# Designing a minibinder against a SUKH-3 domain protein

The target is a SUKH-3 domain containing protein from Micromonosporaceae.

Target sequence: MEPRALDPEPGRFPPEVARELAAGGWDPATRAERTEGARRMQEAAEGIPGQQFRQERFPALAAAEEFHGVTSYRSSPGAAQLVRPFDIGSPDGTLYLADPLHELGELVGARMFPLGREGRAEGVLAIDERGRVFALDQGGEWFLGQTLDEALVALVTGLPAARVRDDGTW

Starting binder sequence: MDEILSARTEITVDMLDNDGELVTIPVVVSAEYIIDEDGNLTVASSVMKVDASDLAKVDKDALLLAVSFKFRKIIRKEKGL

Predicted starting complex, target first:
Amino acid sequence: MEPRALDPEPGRFPPEVARELAAGGWDPATRAERTEGARRMQEAAEGIPGQQFRQERFPALAAAEEFHGVTSYRSSPGAAQLVRPFDIGSPDGTLYLADPLHELGELVGARMFPLGREGRAEGVLAIDERGRVFALDQGGEWFLGQTLDEALVALVTGLPAARVRDDGTW
Amino acid sequence: MDEILSARTEITVDMLDNDGELVTIPVVVSAEYIIDEDGNLTVASSVMKVDASDLAKVDKDALLLAVSFKFRKIIRKEKGL
């Protein structure tokens, strides 16, 4: 009996992160099966002004094609803060995000696309057209990483998130 | 000593209902909040008043988050944050 794949892309993520993502459904070999999920994420974003895909491969579309449906149920102490569950993939009905995402996008100088949820719906994950990842919750707007890979590491291991300030810095 | 402040405001939320149809939900928010020395806003408590028929149509967690986004925006504008 062969062991399950331990790390489908060695060197991309720390081993503990790769295992959590893989357990949550990340499998680069099945990326094509996520195309319908990516299409639904694009459709959800089309109701947000300036957020429509134009058949270009934005970082949000690439993220959806690779990670849509990936779920972590992890809830534990982390390196700097509590690790909370998260999932990648916009739920239906993200229209209420139009204004908050537009405003964050104006603040940081790049259009925002909904990426997923954190804390079972207590927060929203977003990715901008430059590939930077943020969280939005009742406490404010938080920077998670310059890339989705960095943000996934931060989410799985509980790295600190920097508050986005009113001048668009962190 | 942080001071507890109060606000009452009327907002509307545009969102999709449980059947995927667009709805506009009027909400009255009454809240107590604190602004710390660094200008960070923390909502200490809040009450939403919303028609029960509207509330039954939507995901309550999504409505709560949408309301909090709009409320924070209003207070930040009023306080110059």

Every structure and outcome described here is a computed prediction, not a measurement.

## The binder's strand 1 and helix 2

Q: Binder Leu16, in strand 1, has no consistent contact with the target. What does L16P do?

A: The variant scores below the starting design, which remains the current lead. The model cannot place it on the target with confidence. Proline lacks a backbone NH and may disturb the strand.

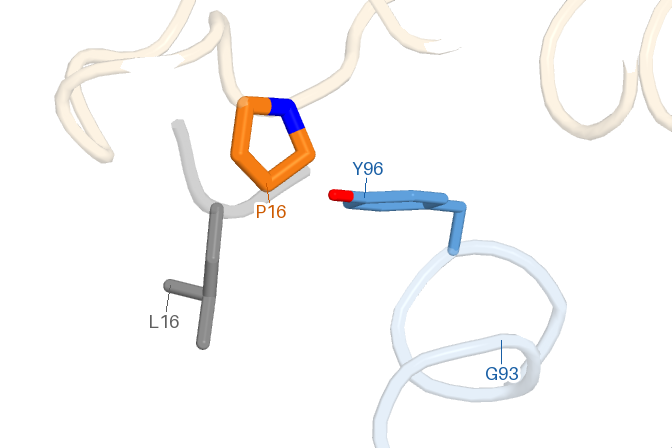
L16P near target Gly93 and Tyr96, with the old side chain in gray, the new one in orange and target residues in blue. Only one of the repeated predictions is pictured each time, with dashes for its possible hydrogen bonds; the text goes by what most predictions agree on, which may be fewer bonds.

Q: Binder Phe69, in helix 2, rests against target Pro100 and Leu136. How does F69K fare?

A: It is less likely to bind, by the model, and is set aside. No reliable binding arrangement emerges. In this sequence, lysine probably fails to make up for the lost hydrophobic contact.

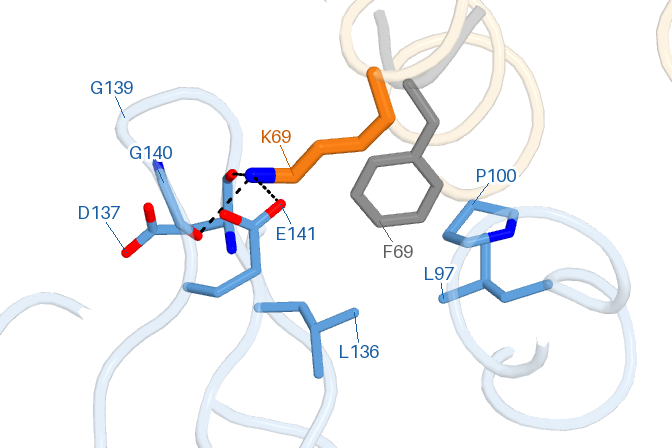
F69K amid target residues including Pro100, Leu136 and Glu141.

Q: Binder Asp61, in helix 2, only grazes target Ala121. What follows from D61Q?

A: This variant scores above the current lead and replaces it. Gln61 settles against Ala121, and binder Phe69 gains contact with target Tyr96. A longer, neutral side chain may reach this loop more easily and sit more comfortably near target Glu122.

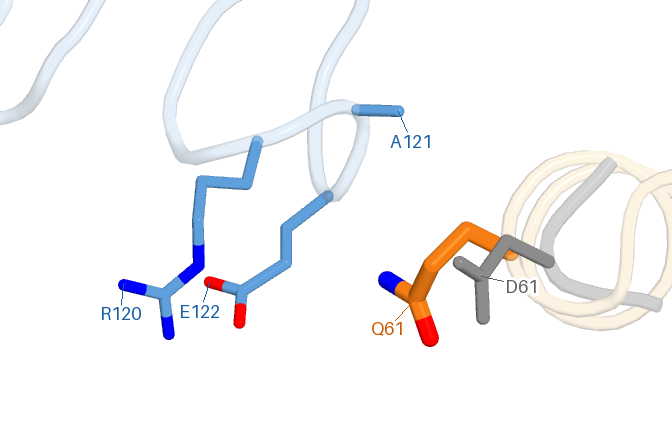
D61Q beside target Arg120, Ala121 and Glu122.

Q: Binder Arg76, in helix 2, forms a salt bridge with target Asp166. What happens with R76T?

A: By the model, the variant is far less likely to bind, so Arg76 stays. Its placement is uncertain. Short, uncharged threonine cannot form the salt bridge, which suggests that this pairing helps anchor the helix.

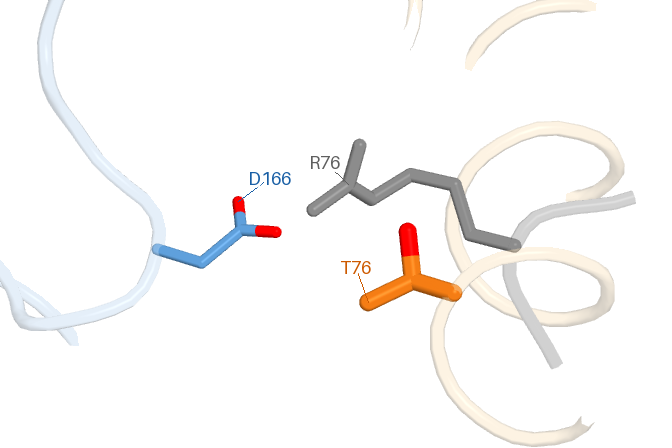
R76T with target Asp166.

## The target loop from Arg163 to Asp166

Q: Binder Asn40, in strand 3, lies against target Arg163. How does N40M compare?

A: It is more likely to bind, by the model, and N40M joins D61Q in the current lead. Met40 touches target Arg163, Arg165 and Asp166, probably because its long, flexible side chain can lie along the loop. Binder Asp38 gains a salt bridge with target Arg165 and binder Leu16 meets target Gly93, while binder Phe69 loses target Asp137.

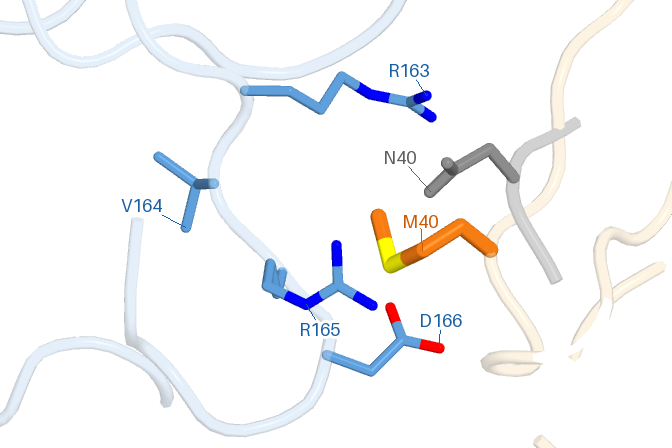
N40M alongside target Arg163, Val164, Arg165 and Asp166.

## Around the target's Tyr96 and Pro100

Q: Binder Asp59 sits in a loop, with no stable target contact. What is the effect of D59Y?

A: The variant scores below the current lead and is dropped. Tyr59 reaches target Tyr96, but the binder shifts and its Ala66 and Phe69 lose that residue. New contacts, including binder Phe69 with target Glu103 and Glu141, apparently do not compensate.

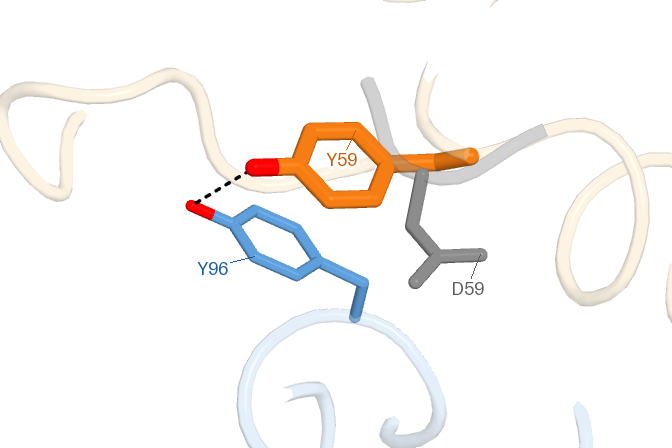
D59Y near target Tyr96, with the old binder laid onto the new pose.

Q: Binder Leu65, in helix 2, contacts target Glu122, Gly123 and Asp137. What does L65F do?

A: It scores far below the current lead, so leucine stays. Phe65 touches target Tyr96, Leu97, Pro100, Leu136 and Asp137. However, binder Met40, Gln61 and Phe69 lose target Asp166, Ala121 and Tyr96, respectively. The bulky ring may fit only at the expense of the surrounding interface.

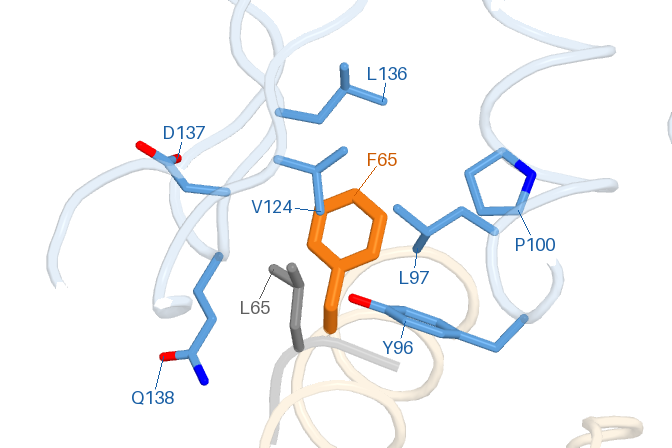
L65F among target residues including Tyr96, Leu97, Pro100 and Leu136.

Q: Binder Ala52, in helix 1, has no regular target contact, while binder Phe69 touches target Tyr96, Pro100 and Leu136. How does A52E+F69K fare?

A: The pair is far more likely to bind, by the model, and both edits are carried forward. Glu52 makes no lasting target contact, while Lys69 forms a salt bridge with target Glu103. The binder shifts: its Thr42 meets target Gly139 and Trp142, and its Val43 forms a backbone-to-backbone hydrogen bond with Gly139. Some contacts go, including binder Gln61 with target Ala121.

The closer engagement of strand 3 may explain the gain, but neither edit can take the credit alone. F69K by itself scores below the starting design, so its effect may depend on Glu52, on the edits already kept, or on both.

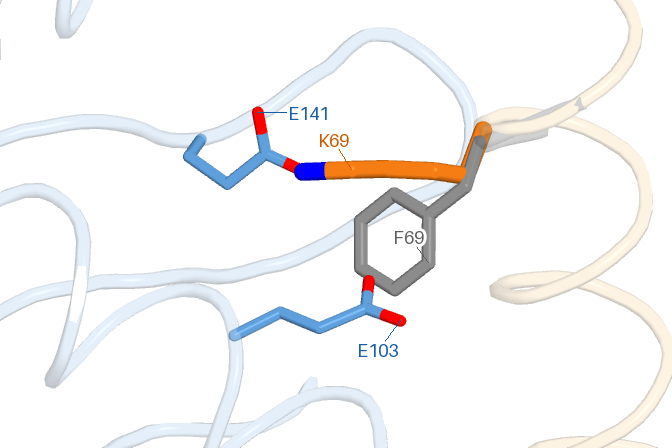
F69K with target Glu103 and Glu141, the old binder laid onto the new pose.

Q: Binder Asp59 now leans on target Tyr96. What comes of D59I?

A: The variant scores far below the current lead and is discarded. The model finds no dependable placement for it. A branched, hydrophobic residue may be a poor match for the shape of this binder loop.

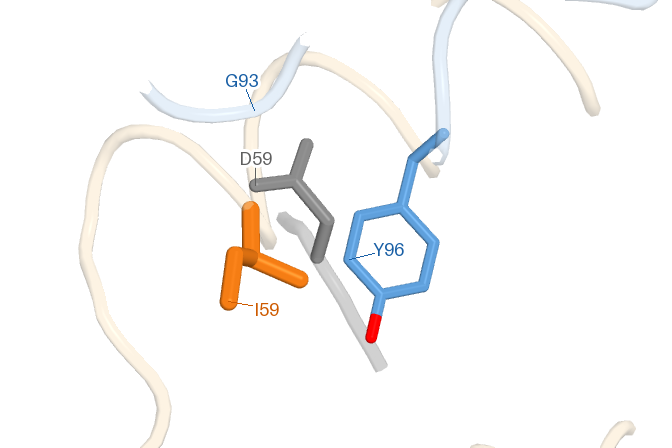
D59I near target Gly93 and Tyr96.

## The target surface around Gln138 and Gly139

Q: Binder Val43, in strand 3, touches target Gly139 and shares a backbone hydrogen bond with it. What does V43F change?

A: By the model, it is less likely to bind, and valine stays. Phe43 keeps the hydrogen bond and contacts target Gln138, but binder Thr42 loses Gly139. The larger side chain may unsettle the strand's close fit.

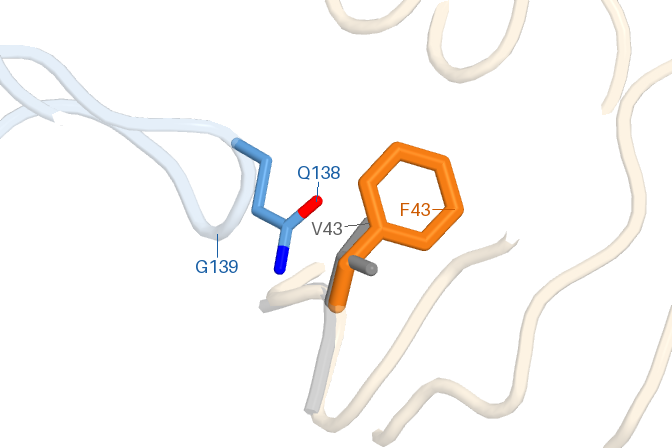
V43F beside target Gln138 and Gly139.

Q: Binder Leu65 now nestles against target Pro100, Leu136 and Asp137. How does L65E compare?

A: It is far less likely to bind, by the model, and is rejected. The binder adopts a different pose, in which Glu65 has no consistent target contact. Burying a negative charge against nonpolar residues and an aspartate is probably costly.

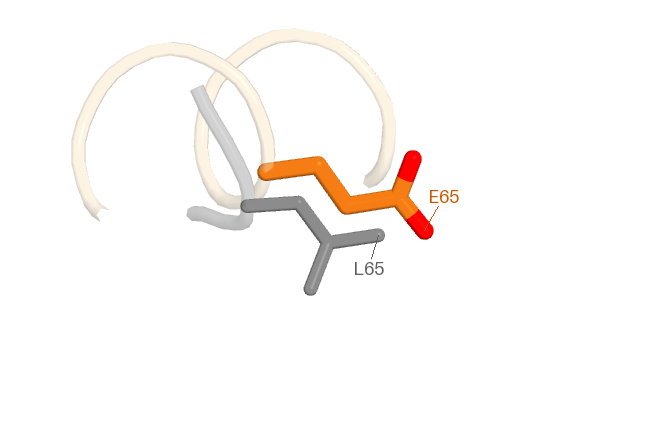
L65E with the old binder laid onto the new pose and no target residue close enough to draw.

Q: With binder Leu65 on that same patch, what does L65M do?

A: The variant scores below the current lead, which keeps leucine. Met65 touches the same target residues, so the contacts do not explain the drop. Leucine's compact, branched shape may fit more snugly.

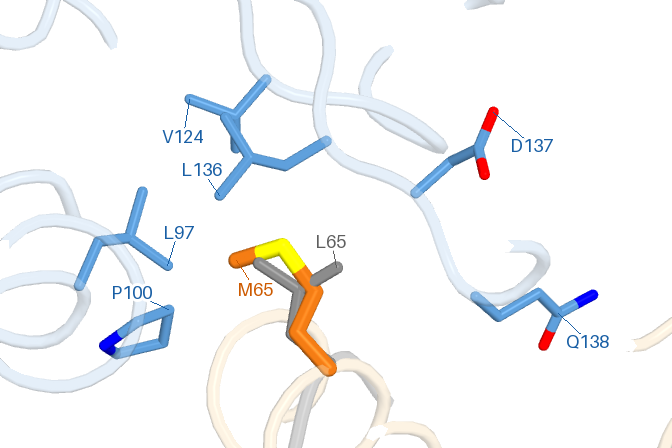
L65M among target residues including Pro100, Leu136 and Asp137.

## The binder's loops, strand 3 and neighboring helix

Q: Binder Asp59 still touches target Tyr96 from its loop. What happens with D59N?

A: It scores about level with the current lead, and Asp59 is retained. Asn59 keeps the Tyr96 contact. Taken with the tyrosine and isoleucine variants, this suggests that a small polar side chain matters more here than charge.

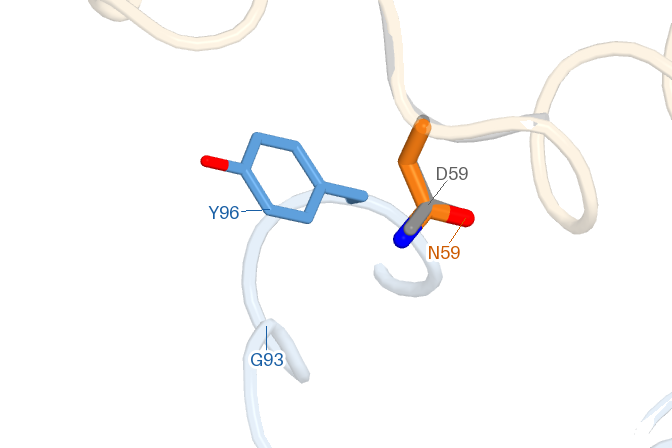
D59N near target Gly93 and Tyr96.

Q: Binder Thr42, in strand 3, contacts target Gly139 and Trp142 and hydrogen-bonds to target Arg163. What is the effect of T42V?

A: The model rates it far less likely to bind, so threonine stays. No convincing pose is found. Valine is similar in size but lacks the hydroxyl, which points to the Arg163 hydrogen bond as important.

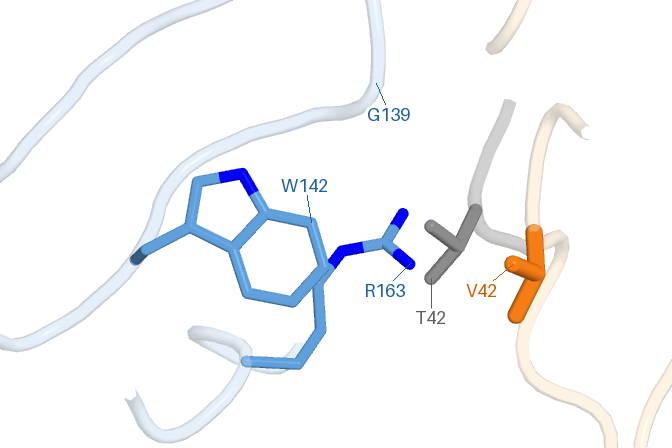
T42V with target Gly139, Trp142 and Arg163.

Q: Binder Met40 lies along target Arg165 and Asp166, and binder Leu64, in helix 2, touches target Gln138. How does M40R+L64P fare?

A: It scores far below the current lead, and neither edit is kept. The binder cannot be placed reliably. Proline could break the helix, and Arg40 could be repelled by the target's arginines, but the two effects cannot be separated.

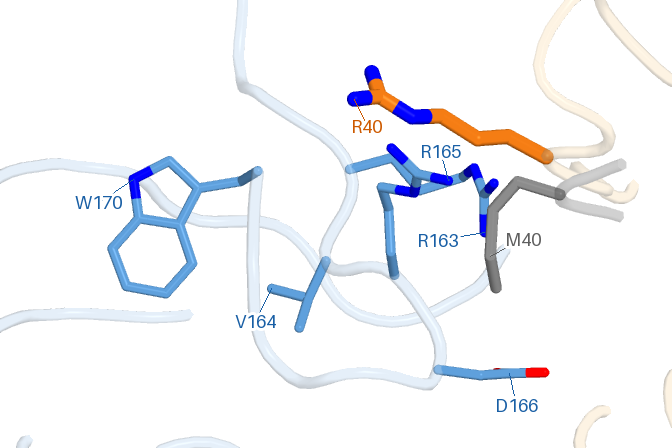
M40R near target residues including Arg163, Arg165 and Asp166.

Q: Binder Met40 has those same contacts, while binder Arg72, in helix 2, forms a salt bridge with target Glu141 close to the like charge of target Arg163. What does M40H+R72S do?

A: This pair is far less likely to bind, by the model, and is dropped. In a different pose, His40 touches Arg163 and Ser72 has no stable partner. Losing the salt bridge may outweigh any relief from repulsion, although replacing methionine could also be responsible.

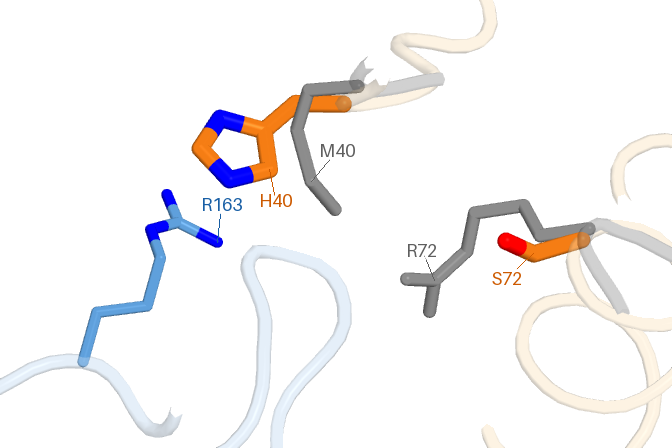
M40H+R72S with target Arg163, the old binder laid onto the new pose.

Q: Binder Asn18, in a loop, just brushes target Tyr96. What follows from N18K?

A: The variant scores above the current lead and takes its place. Lys18 rests against Tyr96, plausibly because its longer side chain can lie along the aromatic ring.

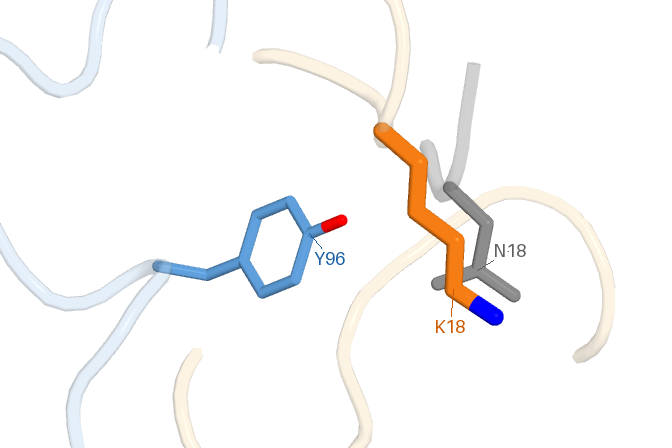
N18K beside target Tyr96.

## The whole interface

The best design overall carries N18K+N40M+A52E+D61Q+F69K. It scores far above the starting design, and its interface is predicted with confidence.

Final binder sequence: MDEILSARTEITVDMLDKDGELVTIPVVVSAEYIIDEDGMLTVASSVMKVDESDLAKVDKQALLLAVSKKFRKIIRKEKGL

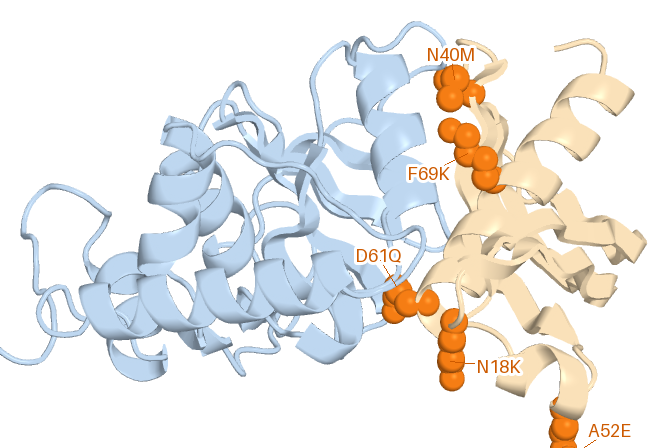
The final complex, with the target in pale blue, the binder in pale orange and side chains that differ from the start as orange spheres.

The predictions favor a binder whose strand 3 fits closely against target Gly139. That means valine over phenylalanine at binder position 43, and threonine at 42 to touch target Trp142 and hydrogen-bond to target Arg163. A flexible, nonpolar methionine at 40 suits target Arg165 and Asp166.

On binder helix 2, they favor leucine at 65 against target Pro100 and Leu136, neutral glutamine at 61 near target Leu97, Ala121 and Val124, and arginines at 72 and 76 facing target Glu141 and Asp166. Binder Ser46, Leu64 and Ser68 hold target Gln138, though none is tested alone. Binder Glu52 and Lys69 are supported only as a pair, and neither has a consistent target contact in the final model. Around target Tyr96, the preferred binder residues are lysine at 18 and a small polar side chain at 59.

The predictions disfavor aromatic or acidic residues at binder position 65, and methionine there to a lesser degree. They also weigh against bulky or hydrophobic residues at 59, losing the hydroxyl at 42 or the long positive side chain at 76, and proline in strand 1 or, less certainly, helix 2.